Student: The target is CadC, a cadmium-sensing transcriptional repressor from Bacilli: TGLETEEVTTISQIFKILSDETRVKIVYALLTENELCVCDLANIVEATVAATSHHLRFLKKQGIANYRKDGKLVYYSLANERVRDRIKLILLNFEGVGV
The starting nanobody, numbered sequentially, is: DVQLVESGGGLVQAGGSLRLSCAASGFTVSTSILYWGRQAPGKGREWVSGINARIDVTAYASSVKGRFTISRDNAKNTLYLQMNNLKPEDTALYYCVKSELVRDPSTGGLVRVYYWGQGTQVTVSS

Predicted structure:
């Protein structure tokens, strides 16, 4: 028995989006802290601001993250509760990521 | 004021069980990120199991998955590690760790800080 084409594509996209270790750390941080500015995220995931910003723009393009502006600062968060629940499910299936 | 005190270690035969406790003070277990680590003689420290109480997520190292269960008792402000089907390679000093983010006053940036317990010895005989 095979999976529906849409189900296989969705599963593949999720793994592709989260295959990068830095991106996994970013989504975990956003799940834990709700929202964070790019500089704070870069510190938490131990990456450059430029690299962190690139990952965040990718996550926004994929519908995983969203942002708001407060003056000169840009704060990122996970897009909605459905995305949050999906990310939690993925993290439960990966060893050592949940902390 | 943060303090972590482990207990429940001891000598046990292979195949046996132990439950470790980590009594916490100076913070609330129910909203914290905590984990168990271990260090065998002459080896580096190994992450064993963790709980992110803020999002209700638990995780395990592959070497202990299916045998160990992390849990907490919020009323007693205590973290537990139930260890079943113990093996000689589980012999180690087991310790609990609290992880938190704090604002560095000198840079204004967030940094991750860790608080460590003293550990409790688990020895598994064959």
């Amino acid at each position: 028995t095979g999976l529906e084409t849409e189900e296989v594509t969705t599963i593949s996209q999720i793994f592709k989006i989260l295959s990068d270790e830095t991106r996994v750390k970013i989504v975990y941080a956003l799940l834990t802290e709700n929202e964070l500015c790019v500089c704070d995220l870069a510190n938490i995931v131990e990456a450059t601001v430029a690299a962190t910003s690139h990952h965040l723009r990718f996550l926004k393009k994929q519908g995983i993250a969203n942002y708001r502006k407060d003056g000169k600062l840009v704060y990122y968060s996970l897009a909605n509760e459905r995305v949050r629940d999906r990310i939690k499910l993925i993290l439960l299936n990966f060893e050592g990521v949940g902390v | 004021d943060v303090q972590l005190v482990e207990s429940g270690g001891g000598l046990v035969q292979a195949g046996g069980s132990l439950r470790l406790s980590c009594a916490a003070s100076g913070f609330t277990v129910s909203t914290s990120i905590l984990y168990w680590g271990r260090q065998a003689p002459g080896k580096g420290r190994e992450w064993v199991s963790g709980i992110n109480a803020r999002i209700d997520v638990t995780a395990y190292a592959s070497s202990v998955k299916g045998r160990f269960t992390i849990s907490r008792d919020n009323a007693k402000n205590t973290l537990y590690l139930q260890m079943n089907n113990l093996k000689p390679e589980d012999t180690a000093l087991y310790y609990c760790v609290k992880s938190e983010l704090v604002r560095d006053p000198s840079t204004g940036g967030l940094v991750r800080v860790y608080y460590w317990g003293q550990g409790t010895q688990v020895t598994v005989s064959s």

Tutor: All the structures and outcomes here are computed predictions, not measurements.

Student: Binder V57, in CDR2, packs on target K88 and L92, while V102, in CDR3, has no steady contact. Would V57I/V102R likely compromise the binder's hold?

Tutor: Unlikely; the predicted hold stays about the same, so the start remains the parent sequence. I57 keeps K88 and trades L92 for L91, apparently an even exchange. R102 finds no steady partner.

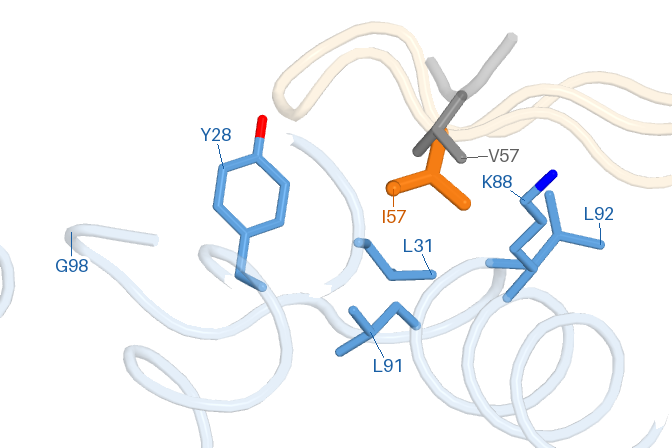
V57I near target K88, L91 and L92, with the old side chain gray, the new one orange and target residues blue. Each close-up shows one of several predicted models, with close polar atoms joined by dashes; the description keeps to bonds found in a majority of the models.

Student: Binder G50, in CDR2, has no steady contact, and L110, in CDR3, packs on target D40. Assess whether G50L/L110E damages binding.

Tutor: It does; predicted binding suffers badly, and no reliable pose emerges. Glutamate beside D40 could be repelled, or leucine may not fit where glycine sat. This mutant cannot separate the two.

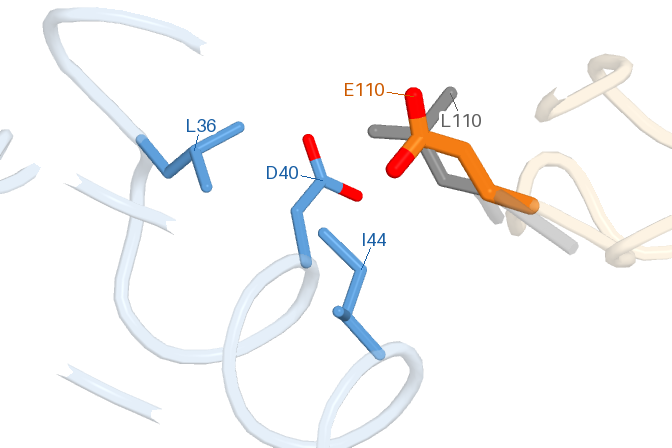
L110E overlaid on the parent's pose, with target L36, D40 and I44.

Student: Verdict on G50L/R54G/R103H/G109M? Binder R54 and R103 form salt bridges with target E33 and D40 respectively, and G109 grazes D40 and N43.

Tutor: Strongly detrimental in the prediction, with no trustworthy arrangement. Glycine and a mostly neutral histidine would give up both salt bridges, though G50L is also present again.

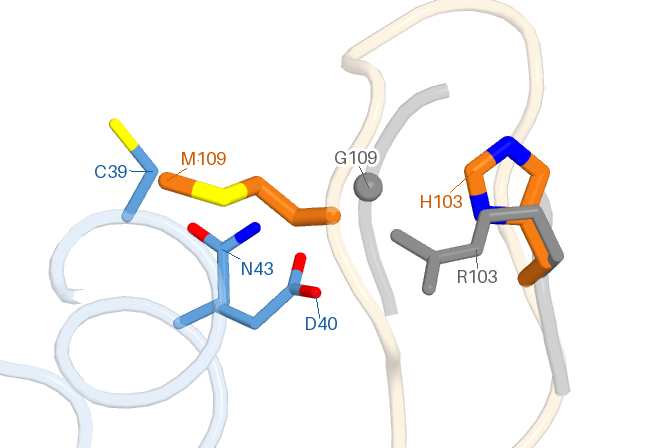
G109M and R103H overlaid on the parent's pose, with target C39, D40 and N43.

Student: Would I51L/R54K/V57L/G109A likely weaken the hold? Binder I51 has no steady contact, and the other three touch the target as before.

Tutor: Unlikely; the hold is predicted to tighten, and this becomes the parent sequence. K54 preserves the bridge to E33, A109 grazes N43, and L51 has no steady contact. L57 now packs on target Y28, L91 and L92. Leucine reaches farther than valine and plausibly fills that hydrophobic patch better, but the four changes share the credit.

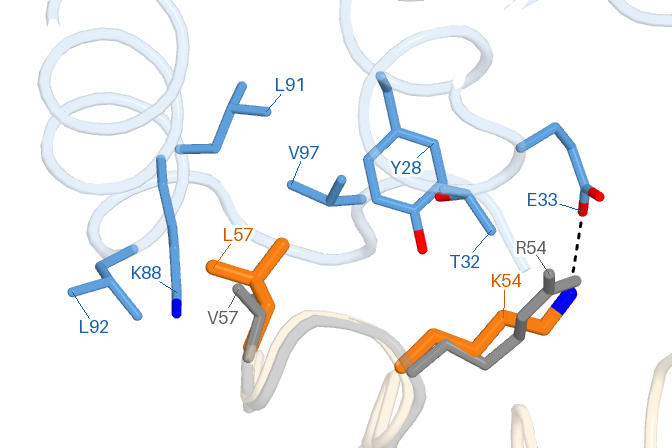
V57L and R54K with target Y28, E33, L91 and L92.

Student: Binder Y35, in CDR1, packs on target V99. I55 packs on L31 and hydrogen-bonds to K88 through backbone, D56 brushes K88 and L92, and R112 brushes I44 and V99. Assess whether Y35Q/I55F/D56S/R112Y damages binding.

Tutor: It does; predicted binding falls sharply, leaving no dependable pose. Glutamine removes an aromatic face from V99, and phenylalanine may fit poorly against L31. The two lost charges could also matter.

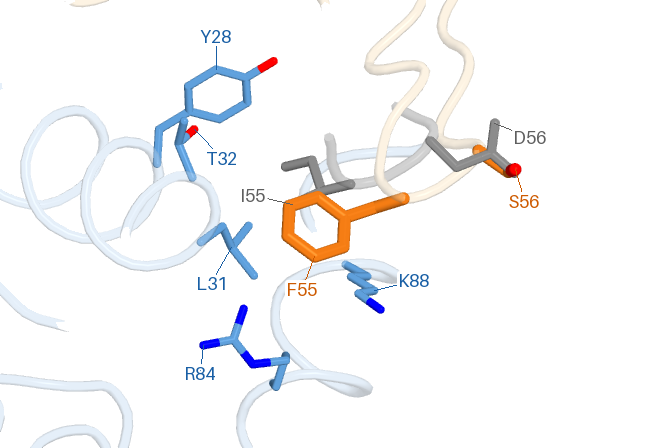
I55F and D56S with target L31, R84 and K88.

Student: Binder S32, in CDR1, has no steady contact, and T58, in CDR2, only skims target L92. Verdict on S32A/T58E?

Tutor: Beneficial, as predicted, so both changes enter the parent sequence. A32 has no steady contact and E58 merely skims L92 and V97, so direct contacts explain little. The target's C-terminal tail sits differently, though. Binder Y35 gains packing on G98, L57 gains V97, and framework W47 exchanges packing on G96 for a hydrogen bond to the V97 backbone. A better seated tail may be the advantage.

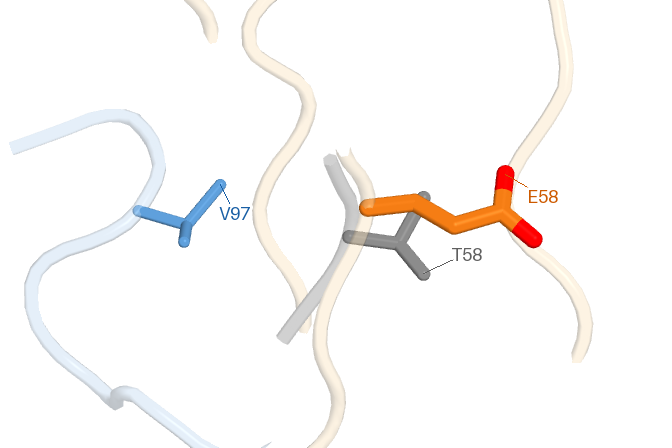
T58E with target V97.

Student: Would L34S/Y35N/L51I/L101P likely compromise the hold? Binder L34 grazes target G98, Y35 packs on G98 and V99, L51 grazes V97 and G98, and L101 packs on E33 and I44.

Tutor: Yes, likely severely; no convincing complex is predicted. Asparagine cannot replace the broad ring against the tail, and proline may distort CDR3 while removing leucine's packing. Serine at 34 could also loosen the nanobody's core.

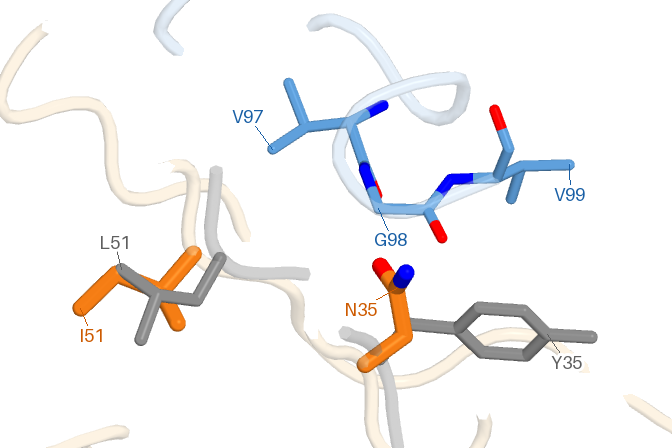
Y35N and L51I overlaid on the parent's pose, with target V97, G98 and V99.

Student: Binder L57 now packs on target Y28, L91, L92 and V97, while A109 brushes N43. Assess whether L57V/A109G damages binding.

Tutor: It does; predicted binding suffers. V57 returns to K88 and L92, and G109 brushes D40 and N43. Binder R112 gains a hydrogen bond to the V99 backbone, but Y35 loses G98, A59 loses V97, and W47 loses its bond to V97. This suggests that leucine helps seat the tail, although A109G may contribute.

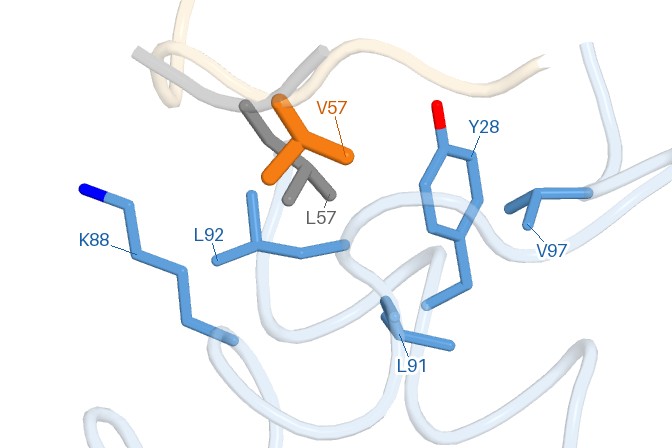
L57V with target Y28, K88, L91, L92 and V97.

Student: Verdict on Y35W/G50L/R103K/Y114G? Binder Y35 lies against target G98 and V99, G50 now grazes V97 and G98, R103 pairs with D40, and Y114 packs on V99.

Tutor: Predicted to be highly detrimental, with no credible pose. Tryptophan and leucine could crowd the tail, while glycine at 114 removes a ring supporting it. Lysine keeps the charge at 103, but its effect is hidden among the others.

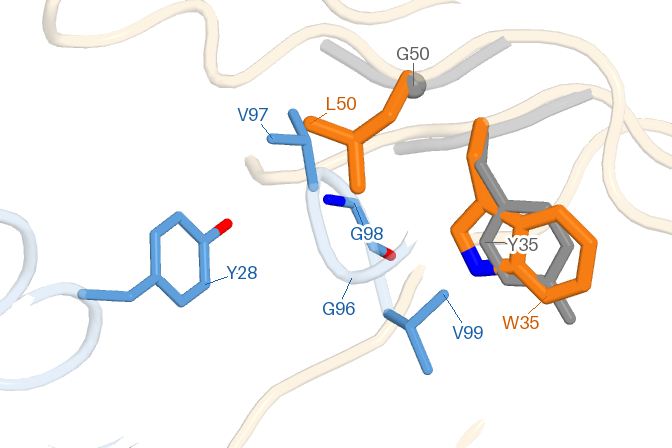
Y35W and G50L overlaid on the parent's pose, with target V97, G98 and V99.

Student: Binder N52, in CDR2, hydrogen-bonds to target Y28 and T32. I55 rests on L31, R103 bridges to D40, and Y114 rests on V99. Would N52L/I55L/R103N/Y114V likely loosen the hold?

Tutor: Yes, probably by a lot; the prediction finds no reliable placement. Leucine's side chain cannot make the hydrogen bonds at 52, and asparagine cannot form the salt bridge at 103. Reshaping 55 and shrinking 114 may add to the loss.

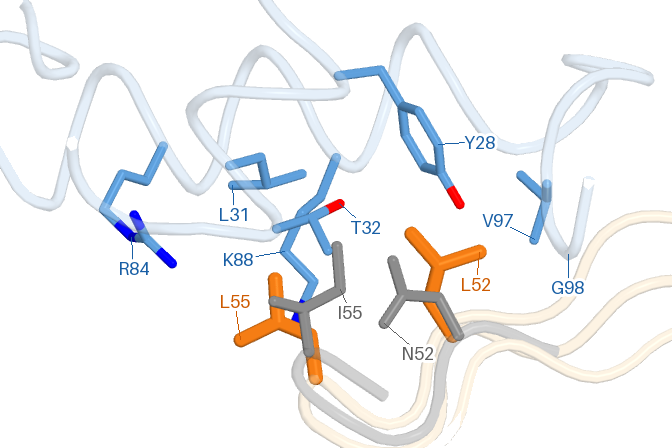
I55L and N52L overlaid on the parent's pose, with target Y28, L31 and T32.

Student: Assess whether I55M/L110I damages binding. Binder I55 packs on target L31, with its backbone bond to K88, and L110 packs on D40.

Tutor: It does; predicted binding drops steeply, and the pose becomes uncertain. Both replacements are hydrophobic, so shape probably matters at one site or both. Methionine lacks isoleucine's branch, while isoleucine branches closer to the backbone than leucine does.

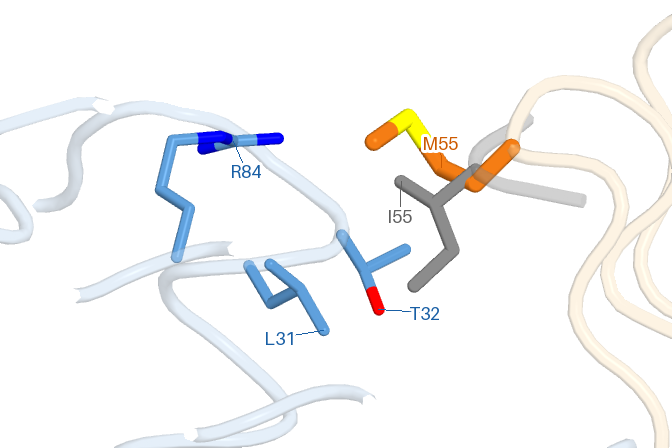
I55M overlaid on the parent's pose, with target L31, T32 and R84.

Student: Binder L34 grazes target G98, L51 grazes V97 and G98, K54 pairs with E33, and E58 skims L92 and V97. Verdict on L34M/L51I/K54R/E58T?

Tutor: Detrimental, according to the prediction. R54 keeps the salt bridge, M34 and I51 graze V99, and T58 skims only L92. Binder I33 and Y35 lose G98, and W47 swaps packing on E95 for G96. Residues with little direct contact thus seem to influence how the tail lies.

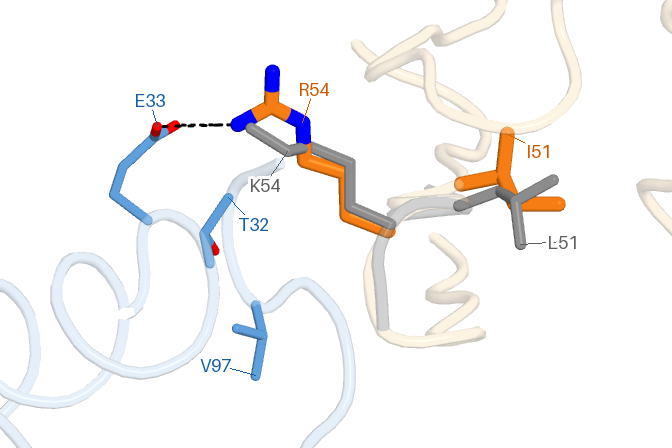
K54R and L51I with target T32, E33 and V97.

Student: Would L34F/R112S likely compromise the hold? Binder L34 has just that light touch on target G98, and R112, in CDR3, packs on V99.

Tutor: Yes, a large loss is predicted, without a dependable pose. Serine is probably too short to replace arginine's long chain against V99, and phenylalanine may disturb packing beneath CDR1. Either could be responsible.

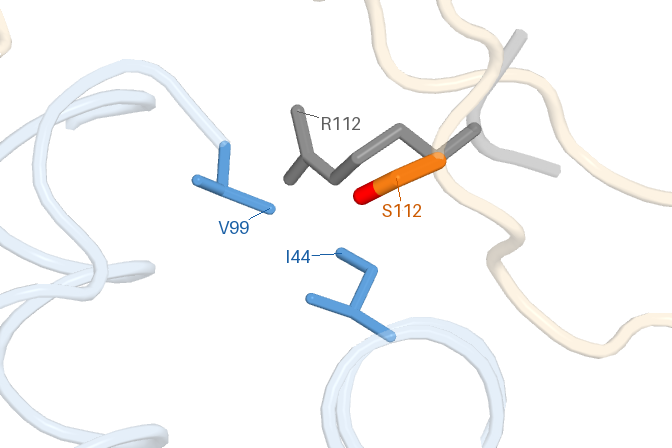
R112S overlaid on the parent's pose, with target I44 and V99.

Student: Binder G50 grazes target V97 and G98, and binder S99, in CDR3, hydrogen-bonds to the G98 backbone. Assess whether G50A/S99W damages binding.

Tutor: It does; predicted binding declines. A50 grazes V97 and V99. W99 keeps a bond to G98 and packs on both it and Y28, and binder S62 gains a bond to E95. Yet I33 and Y35 lose G98, and W47 loses its bond to V97. The added bulk may displace the tail, costing more than the new contacts return.

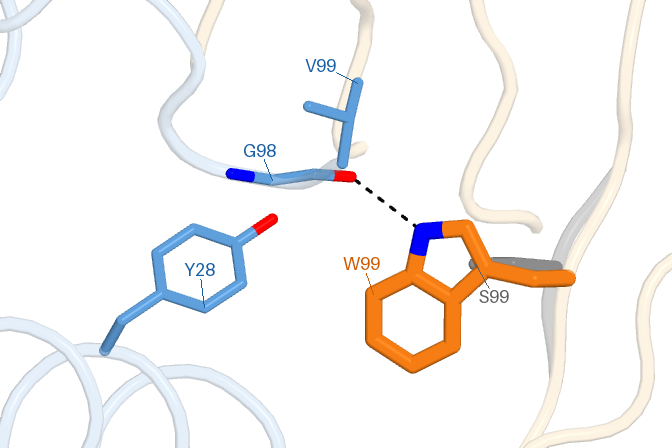
S99W with target Y28, G98 and V99.

Student: Verdict on I33A/L34N/Y35F/S99Y? Binder I33 packs on target G98, L34 grazes it, S99 bonds to its backbone, and Y35 covers both G98 and V99.

Tutor: Very detrimental in the prediction. A33 and N34 have no steady contacts, and F35 keeps only V99. Y99 hydrogen-bonds to Y28 and packs on G98, but binder W47, L57 and A59 lose contacts with V97. Trimming CDR1 while enlarging position 99 probably spoils the surface that cradles the tail.

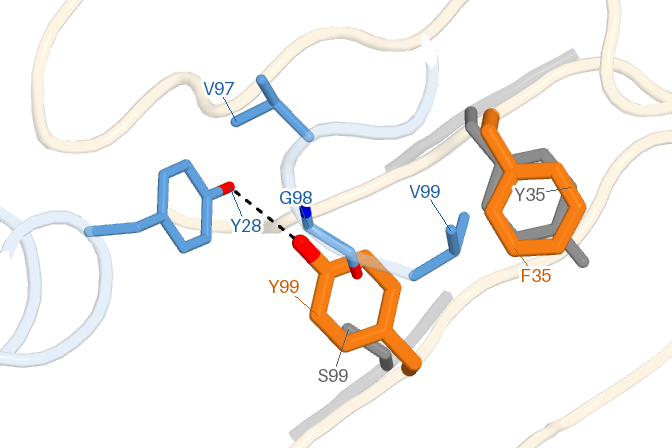
S99Y and Y35F with target Y28, V97, G98 and V99.

Student: Binder L51 brushes target V97 and G98, and L57 packs on Y28, L91, L92 and V97. Would L51I/L57I likely weaken the hold?

Tutor: Yes, the predicted hold weakens. I51 has no steady contact, and I57 packs only on K88 and L91. Binder I33 and Y35 lose G98, and W47 loses its V97 bond. Isoleucine, like valine, branches near the backbone, which may keep both from Y28 and V97 at position 57. L51I could share the blame.

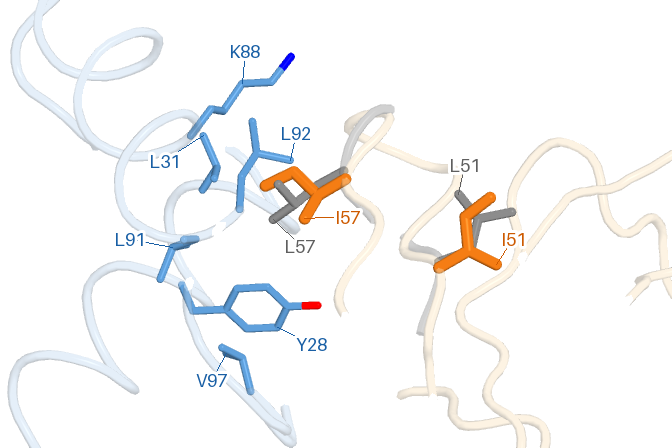
L57I and L51I with target Y28, K88, L91, L92 and V97.

Student: Binder D56 lightly touches target K88, and S99 bonds to the G98 backbone. Assess whether D56E/S99N damages binding.

Tutor: It does; predicted binding suffers. E56 still only grazes K88, while N99 has no steady contact. Binder Y35 loses G98, and W47 and L57 lose contacts with V97. Tryptophan, tyrosine and asparagine at 99 all accompany a disturbed tail, suggesting that serine's small size matters, though none appears alone.

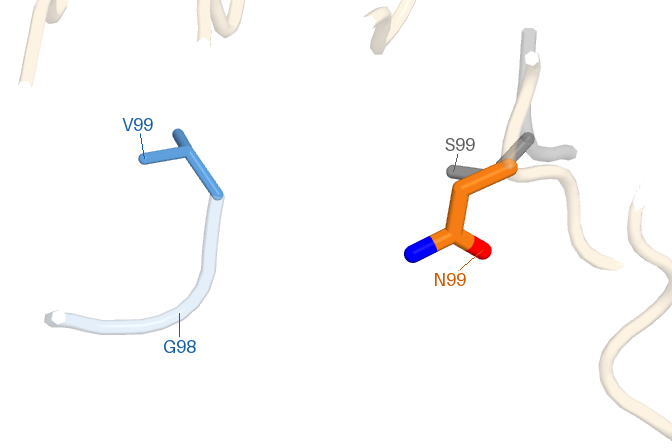
S99N with target G98 and V99.

Student: Which design comes out best overall?

Tutor: The one carrying S32A/I51L/R54K/V57L/T58E/G109A: DVQLVESGGGLVQAGGSLRLSCAASGFTVSTAILYWGRQAPGKGREWVSGLNAKIDLEAYASSVKGRFTISRDNAKNTLYLQMNNLKPEDTALYYCVKSELVRDPSTGALVRVYYWGQGTQVTVSS

Its predicted binding is far better than the start's, although the modelled interface is only moderately confident.

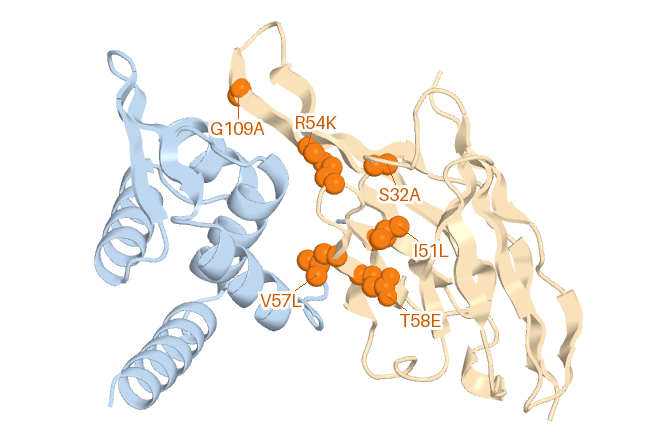
The final complex, with the target pale blue, the binder pale orange and side chains that differ from the start as orange spheres.

Student: What does this target want from a binder?

Tutor: The predictions favor a close fit around its tail, from E95 to V99. Binder W47, Y35 and Y114 supply aromatic surfaces, I33, A59 and R112 add packing, and a small serine at 99 bonds to the G98 backbone. Leucine at 57 links the tail to target Y28, L91 and L92, and L51 and E58 accompany the preferred arrangement.

Along the helices, they favor N52 for hydrogen bonds to Y28 and T32, isoleucine at 55 against L31, and leucines at 101 and 110 for packing. Positive side chains at 54 and 103 pair with target E33 and D40.

They disfavor bulk at binder positions 50 and 99, valine or isoleucine at 57, and stripping away the salt bridges or the side chains around the tail. Every mutant combines changes, so these preferences remain inferences.